# Reading an antibody interface on a Streptomyces protein, change by change

The target is the REase associating with pPIWI RE domain-containing protein from Streptomyces, possibly a single domain of it: MAVRRQLDLHITKNGTTWRVDVKTWADPQGIAEQMRADPEGCSGLTVVIPEHLRGYTAVLNRVLGPFGARVITDLDLIAEVRAA

The starting binder is an antibody Fv with a heavy chain (HC) and a light chain (LC): VH: DVQLQESGPSLVKPSQTLSLTCSVTGDSVSRHFWSWIRKFPGNRLEYMGYVKHDGSADYNPSLKSRISITRDTSKNQYYLDLNSVTTEDTATYYCANINLAYWGQGTLVTVSA VL: DIVLTQSPATLSVTPGNSVSLSCRASQSLYSFLHWYQQKSHESPRLLIKYASKSVSGIPSRFSGSGSGTDFTLSINSVETEDFGMYFCQQSLDKPYTFGGGTKLEIK

Modelled complex:
């Protein structure tokens, strides 16, 4: 079995915790299929994609939101952590 | 290897609650999202809702006041309760995983006085 | 709700010929559209996922195309086992919805 282990990053600042899965590419079909195959793993997950792929965040949030995940860019993540 | 099987009454009287069970084998109810779908006479399919891995549920708004989808992780089952049924709720009811790749056999429920 | 309109409602075909079934969406689905077959007395079977992606165990004569609002299921060289109902289903927005179906029948 080829198991791609989810490489979760955990960031904690001032009582706020981000559980982060960093993607270096955006493939909405592939991301959606992977996440829907493991809904437990999606709950509370922040999926981070590169800023130049920001155009995919809207569709990925529509599809993954019901599973408890959200999609932001790396610049969005930096802004959230700075604001915490 | 995932298998789903519906069980419950085939006949329900108007105004009563329709209650169905889906038994899941080959996967854990607690790890995934699990759905109920129904097919009316005339071949119209309706996605009714699903129960999430954490036990919460999302419902089709057209049914929200009448529907409840729950689970029992110790029995590896999940359930449909549809309140205040009318003859318009006569349909074949299916359980399925969230991706609709695995379906039960379906069970015909007739609502009749 | 996202409405999926399938056409034609009924399609009569002689085995060996090829057919195309249409599904049109009331708003863009991108590629979050899936195709199902349901034969008499059986449960629905997933044929094509994400508009055009193949499904393990499904004969290669089934293929899908399209994106946005206009989607097509193609069956090359229809076989007698292919007769039945075909449905499209969208997974973009809740509530998830199905098309009204196309009945494929022997001519």
């Amino acid at each position: 079995m080829a198991v791609r282990r989810q490489l979760d990053l955990h960031i904690t600042k001032n009582g706020t915790t981000w559980r982060v899965d960093v993607k270096t590419w955006a493939d909405p079909q592939g991301i959606a299929e992977q996440m829907r195959a493991d809904p437990e793993g999606c709950s509370g997950l922040t999926v981070v994609i590169p800023e130049h792929l920001r155009g995919y965040t809207a569709v990925l949030n529509r599809v993954l939101g019901p599973f408890g995940a959200r999609v932001i860019t790396d610049l969005d993540l930096i802004a959230e952590v700075r604001a915490a | 290897d995932v298998q789903l099987q519906e069980s419950g009454p085939s006949l329900v009287k108007p105004s009563q609650t329709l209650s169905l069970t889906c038994s899941v084998t080959g996967d854990s109810v607690s790890r995934h999202f699990w759905s109920w779908i129904r097919k009316f006479p005339g071949n119209r399919l309706e996605y009714m809702g699903y129960v999430k891995h954490d036990g919460s549920a999302d419902y089709n708004p057209s049914l929200k006041s009448r529907i409840s989808i729950t689970r029992d992780t110790s029995k590896n089952q999940y359930y449909l309760d549809l309140n205040s049924v009318t003859t318009e709720d006569t349909a074949t009811y299916y359980c399925a995983n969230i991706n609709l790749a695995y379906w039960g056999q379906g069970t015909l429920v007739t609502v009749s006085a | 709700d996202i409405v999926l309109t399938q056409s034609p409602a009924t399609l009569s075909v002689t085995p060996g010929n090829s057919v195309s079934l249409s599904c049109r969406a009331s708003q863009s689905l991108y590629s979050f559209l899936h195709w199902y077959q349901q034969k008499s007395h059986e449960s629905p079977r997933l044929l094509i996922k994400y508009a055009s992606k193949s499904v393990s165990g499904i004969p290669s004569r089934f293929s899908g195309s399209g994106s946005g609002t206009d989607f097509t299921l193609s069956i090359n060289s229809v076989e007698t086992e292919d007769f039945g109902m075909y449905f499209c289903q969208q997974s973009l927005d809740k509530p998830y919805t199905f098309g009204g179906g196309t009945k494929l029948e022997i001519k």

The site is mostly helical and spans two stretches of the target, roughly Gln29 to Ser43 and Val59 to Phe67. It mixes nonpolar side chains, such as Val59, Val63 and Phe67, with charged ones, such as Glu33, Arg36 and Arg62. Antibody residues are numbered sequentially along each chain, and each variant is compared with the template, the best design up to that point.

All structures and binding effects here are model predictions, and none is an experimental finding.

## 1. LC Phe32Asn

What happens when a small amide replaces an aromatic ring? LC Phe32, in CDR-L1, rests against target Pro28, Ala32, Val59 and Val63.

Predicted affinity falls sharply with LC Phe32Asn, and the template stays. The model cannot settle on a reliable binding position. The ring probably anchors the antibody on a nonpolar patch that asparagine is too small and polar to cover.

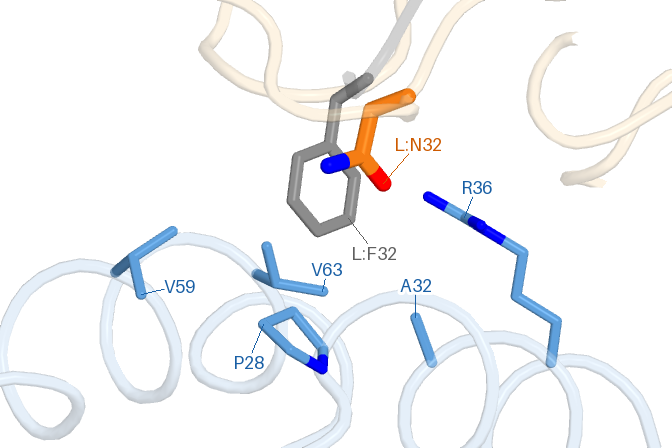
LC Phe32Asn near target Pro28, Ala32, Arg36, Val59 and Val63, with the old side chain in gray, the new one in orange and target residues in blue. Dashes in these pictures mark polar contacts in a single prediction; a bond that most other predictions lack is treated as absent in the text.

## 2. HC Phe33Met/LC Ser91Asp

How does a flexible side chain in one chain combine with an acid in the other? HC Phe33 touches target Pro39 and Phe67, while LC Ser91 hydrogen-bonds to target Arg36, including through a backbone bond.

The predicted effect is positive, and both changes enter the template. HC Met33 keeps Phe67 but gives up Pro39. LC Asp91 retains the backbone bond and forms a salt bridge with Arg36. Pairing that charge is a plausible source of the gain, although neither change is tested alone.

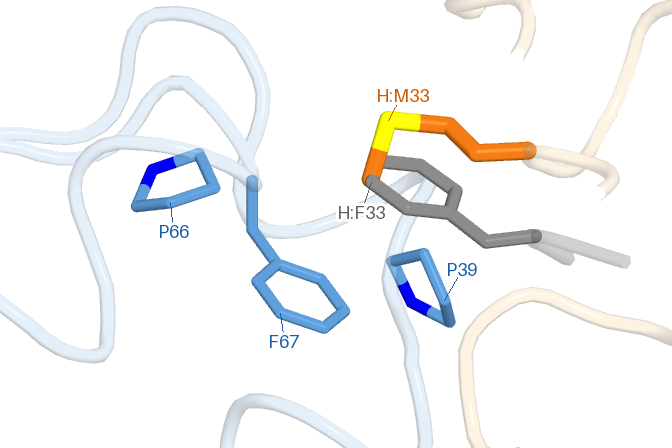
HC Phe33Met with target Pro39, Pro66 and Phe67.

## 3. HC Asn99Gly

Does CDR-H3 need a side chain at this position? HC Asn99 hydrogen-bonds to the backbone of target Arg36.

HC Asn99Gly is expected to be a weaker binder and is set aside. Glycine makes no lasting contact with the target, and new contacts from LC Ser31 and Phe32 to target Gln29 do not compensate. The likely cost is the lost side-chain interaction, perhaps along with a looser loop.

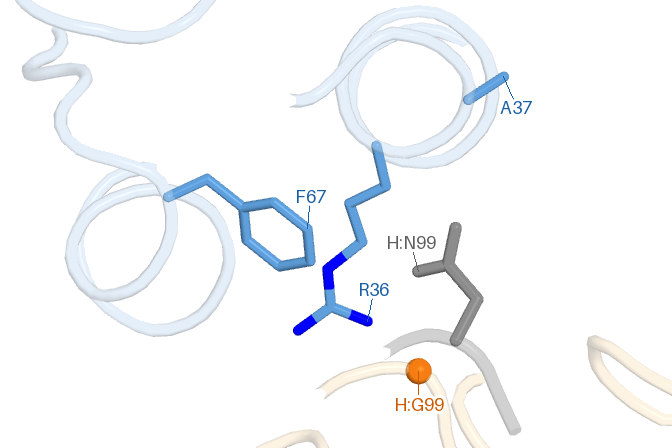
HC Asn99Gly with target Arg36, Ala37 and Phe67.

## 4. LC Leu92Tyr

What does a larger, aromatic residue do in CDR-L3? LC Leu92 lies against target Arg62.

Predicted affinity rises, so LC Leu92Tyr is carried forward. Tyrosine keeps Arg62 and also reaches target Val63. Its broad ring probably covers more of this helix, enough to outweigh the contacts lost between LC Tyr50 and target Gln29 and between LC Lys94 and target Pro66.

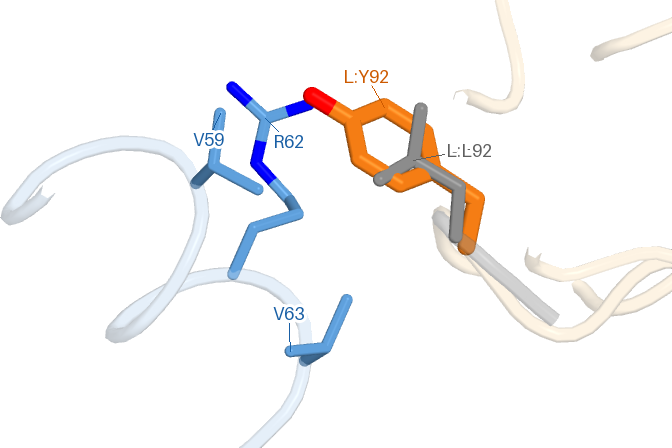
LC Leu92Tyr with target Val59, Arg62 and Val63.

## 5. HC Asn99Phe/HC Leu100Thr

What if CDR-H3 gains a ring and, next to it, a small polar residue? In the current template, HC Asn99 bonds to the backbone of target Arg36 and touches Phe67. HC Leu100 has no consistent target contact.

The pair is predicted to be neutral and is not kept. HC Phe99 leans on Arg36 and Phe67, and HC Thr100 meets target Ala37. Elsewhere the contacts reshuffle, with LC Lys49 gaining a salt bridge to target Glu33 and HC Ile98 leaving Phe67. Packing may make up for the missing hydrogen bond, as it could not with glycine, but the two changes cannot be separated.

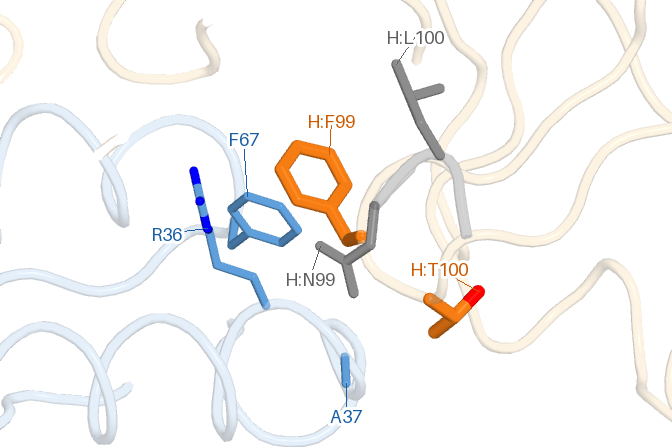
HC Asn99Phe/HC Leu100Thr with target Arg36, Ala37 and Phe67, the template overlaid on the variant's pose.

## 6. HC His32Asn/HC His53Met

How does the heavy chain respond to replacing two histidines? HC His32 has no stable hold on the target. HC His53 touches target Pro39, Glu40 and Ser43 and hydrogen-bonds to the Pro39 backbone.

Predicted affinity is higher, and both changes join the template. HC Asn32 only grazes Pro39, while HC Met53 lies along Glu40 and Ser43 without the hydrogen bond. These contacts do not explain the gain, and it cannot be assigned to either change.

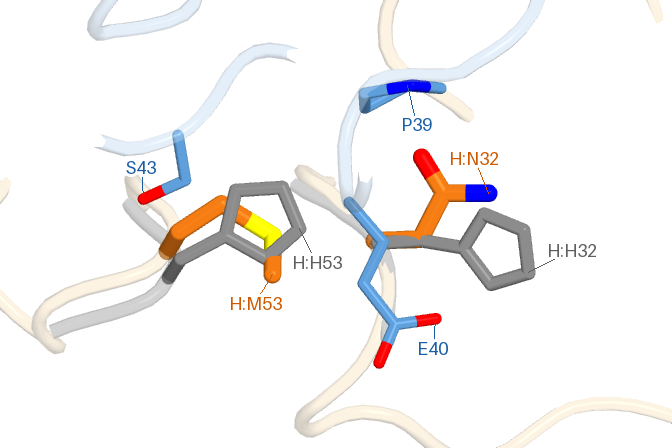
HC His32Asn/HC His53Met with target Pro39, Glu40 and Ser43.

## 7. LC Tyr30Glu

How does a negative charge fare in CDR-L1? LC Tyr30 sits against target Gln29 and Val59.

The predicted effect of LC Tyr30Glu is strongly negative, and it is dropped. Glutamate finds no steady partner, the antibody shifts, and LC Tyr50 loses its hydrogen bond to target Arg36. A carboxylate, which favors water, is probably a poor neighbor for the nonpolar Val59.

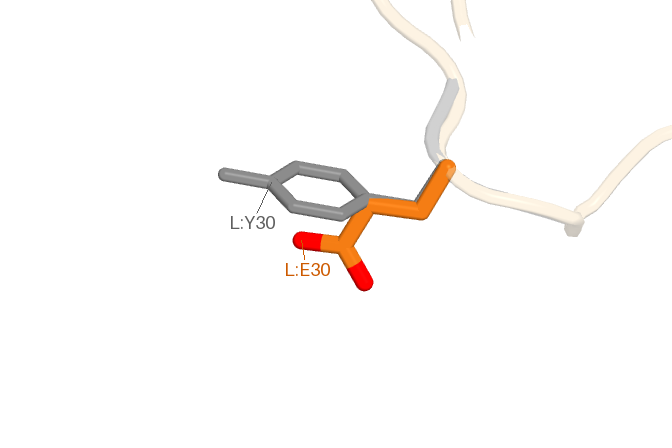
LC Tyr30Glu, with the template overlaid on the variant's pose.

## 8. LC Asp91Tyr

What does tyrosine do one position before LC Tyr92? LC Asp91 forms a salt bridge with target Arg36.

LC Asp91Tyr is expected to be a much weaker binder, so the aspartate stays. Tyrosine holds no regular target contact and the pose moves. LC Phe32 and Tyr50 both lose Arg36, and LC Lys53 loses its salt bridge to target Glu33. Since serine also supports this binding mode, the ring's bulk may matter as well as the missing charge.

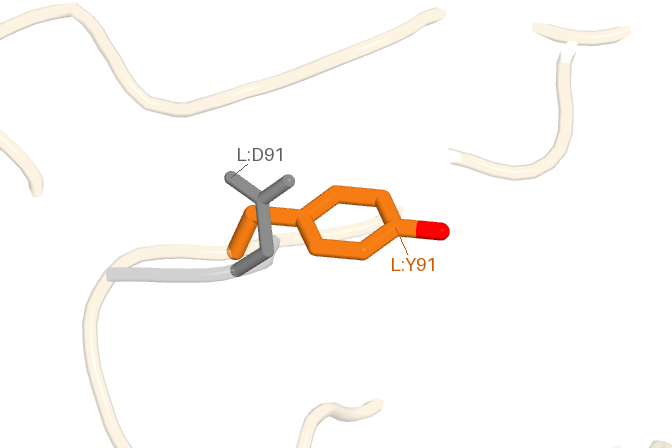
LC Asp91Tyr, with the template overlaid on the variant's pose.

## 9. LC Tyr50Phe/LC Tyr96Gln

What follows when one tyrosine loses its hydroxyl and another becomes an amide? LC Tyr50 touches target Glu33 and hydrogen-bonds to Arg36, while LC Tyr96 just brushes target Pro66.

Predicted affinity is lower, and neither change is kept. LC Phe50 contacts Gln29 and Glu33 but not Arg36, LC Gln96 has no persistent contact, and the salt bridge from LC Lys53 to Glu33 disappears. Losing hold of Arg36 is a reasonable explanation, though the change at LC 96 may contribute.

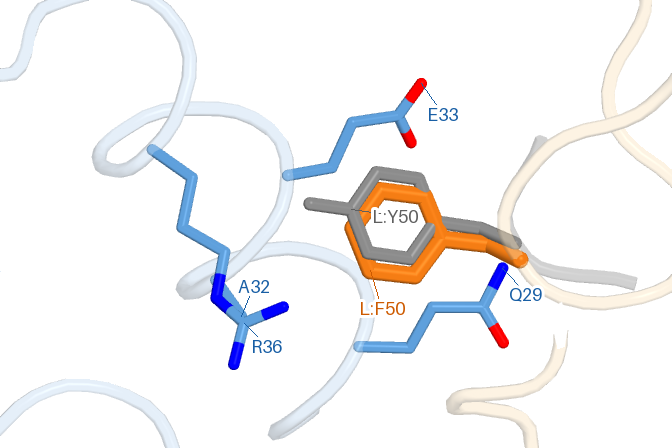
LC Tyr50Phe with target Gln29, Ala32, Glu33 and Arg36.

## 10. LC Phe32His/LC Tyr92Glu

Can a polar ring and an acid take over from two aromatic residues? LC Phe32 now contacts target Ala32, Arg36 and Val63, and LC Tyr92 covers target Arg62 and Val63.

This variant is predicted to be strongly deleterious and is discarded. The antibody adopts a different pose, in which LC His32 touches target Arg82 and LC Glu92 forms a salt bridge and a backbone hydrogen bond with it. Removing the nonpolar cover from Val63 probably undermines the original site. A new salt bridge means little when the rest of the interface has moved.

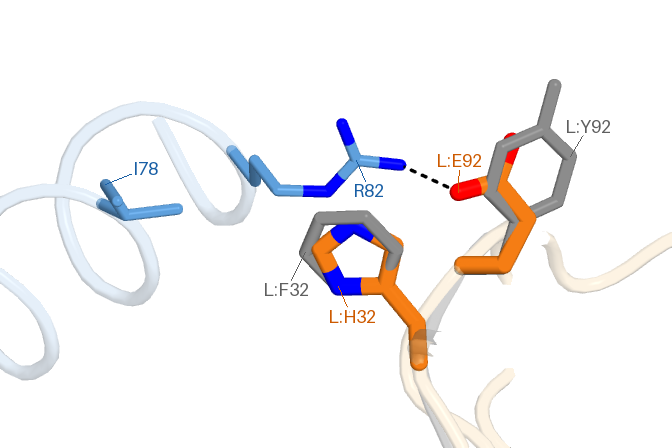
LC Phe32His/LC Tyr92Glu with target Ile78 and Arg82, the template overlaid on the variant's pose.

## 11. LC Tyr50Trp

What does a bigger ring do in CDR-L2? The template's LC Tyr50 rests on target Glu33 and bonds to Arg36.

Predicted affinity is about the same with LC Tyr50Trp, and the template is retained. Tryptophan spreads over target Gln29, Ala32, Glu33 and Arg36 without the hydrogen bond. That bond therefore seems replaceable, perhaps because the indole still reaches Arg36.

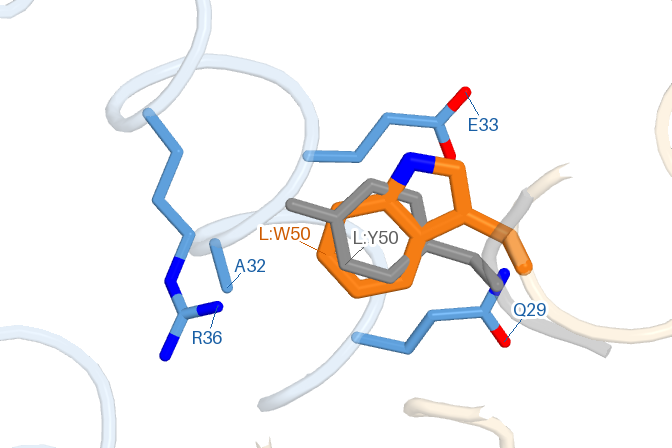
LC Tyr50Trp with target Gln29, Ala32, Glu33 and Arg36.

## 12. LC Tyr50Ile

And what about a branched aliphatic residue in the same place? LC Tyr50Ile removes both the ring and the hydroxyl that engage target Glu33 and Arg36.

Predicted affinity falls, and tyrosine remains. Isoleucine touches target Gln29 and Glu33 but misses Arg36. LC Phe32 also loses Arg36, and LC Lys53 loses its bridge to Glu33. Across the residues tried at LC 50, the common thread appears to be whether the side chain reaches Arg36.

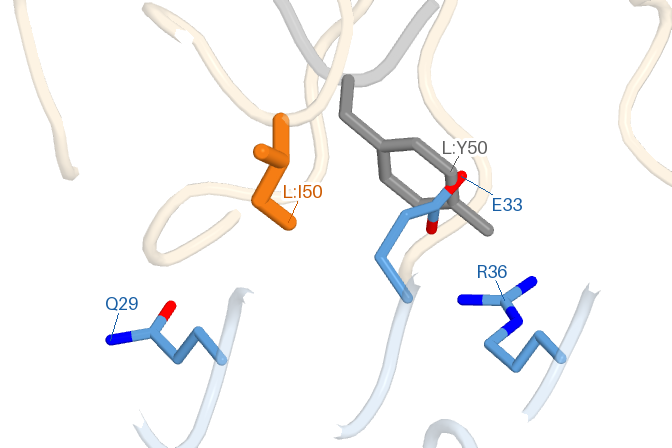
LC Tyr50Ile with target Gln29, Glu33 and Arg36.

## 13. HC Met33Tyr/LC Phe32Glu

What happens when the heavy chain gains a ring and the light chain trades one for an acid? HC Met33 contacts target Phe67, and LC Phe32 contacts target Ala32, Arg36 and Val63.

Predicted affinity is far lower, and the pair is left behind. The antibody docks elsewhere, with HC Tyr33 against target Glu80 and Ala83 and LC Glu32 in a salt bridge with target Arg82. LC Glu32 is the likelier cause, given the result with asparagine there, but HC Tyr33 is never tested alone.

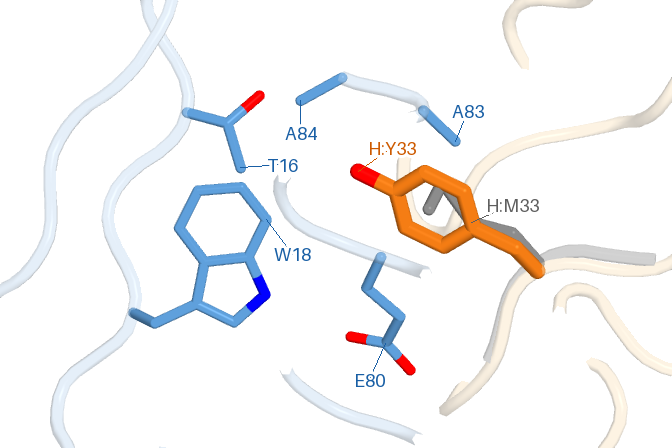
HC Met33Tyr with target Thr16, Trp18, Glu80, Ala83 and Ala84, the template overlaid on the variant's pose.

## 14. LC Tyr30Val

How does a small nonpolar residue compare with tyrosine here? LC Tyr30 touches target Gln29 and Val59.

LC Tyr30Val is predicted to be neutral, and the template stands. Valine keeps Val59 and lets go of Gln29. This suggests that the nonpolar contact is what counts and that a ring is optional.

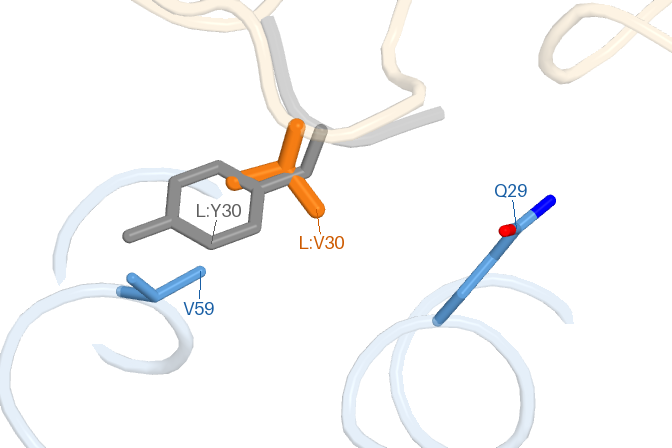
LC Tyr30Val with target Gln29 and Val59.

## 15. LC Tyr30Gln

Does an uncharged polar residue suit this position? LC Tyr30Gln puts an amide where the ring meets target Gln29 and Val59.

The predicted effect is strongly negative, and the change is not adopted. Glutamine makes no sustained contact, and the antibody takes a different pose. Charge alone is thus unlikely to explain the glutamate result, since both polar residues lose Val59 whereas tyrosine and valine keep it.

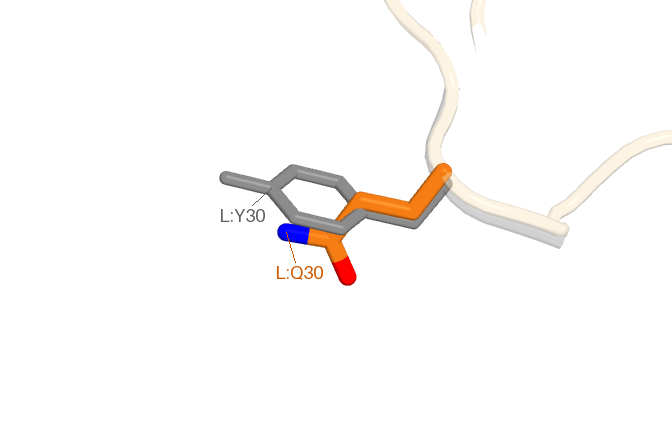
LC Tyr30Gln, with the template overlaid on the variant's pose.

## The resulting design

The best design overall is variant 6, which carries HC His32Asn/Phe33Met/His53Met and LC Ser91Asp/Leu92Tyr. It is expected to be a much stronger binder than the starting antibody, although confidence in its modelled interface is only moderate.

Its sequence is: VH: DVQLQESGPSLVKPSQTLSLTCSVTGDSVSRNMWSWIRKFPGNRLEYMGYVKMDGSADYNPSLKSRISITRDTSKNQYYLDLNSVTTEDTATYYCANINLAYWGQGTLVTVSA VL: DIVLTQSPATLSVTPGNSVSLSCRASQSLYSFLHWYQQKSHESPRLLIKYASKSVSGIPSRFSGSGSGTDFTLSINSVETEDFGMYFCQQDYDKPYTFGGGTKLEIK

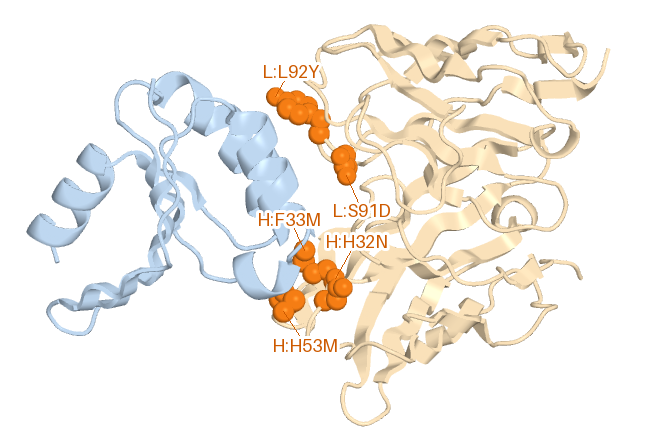
The final complex, with the target in pale blue, the binder in pale orange and the side chains that differ from the start as orange spheres.

## What this target wants from a binder

The predictions favor nonpolar cover over target Ala32, Val59 and Val63. That means phenylalanine at LC 32, tyrosine or valine at LC 30, and tyrosine in preference to leucine at LC 92, where the ring spans target Arg62 and Val63.

They also favor surrounding target Arg36. LC Asp91 supplies a counter-charge, tyrosine or tryptophan at LC 50 reaches the arginine, and HC Asn99 bonds to its backbone. Nearby, LC Lys53 pairs with target Glu33. On the heavy-chain side, HC Met33 and Ile98 meet target Phe67, and HC Met53 lies along target Glu40 and Ser43, though their individual contributions are untested.

The predictions argue against polar or acidic replacements at LC 30 and LC 32, tyrosine at LC 91, glycine at HC 99, and residues at LC 50 that fall short of Arg36. Added contacts alone are no guarantee of higher predicted affinity, and the favored designs keep both the nonpolar patch and Arg36 engaged.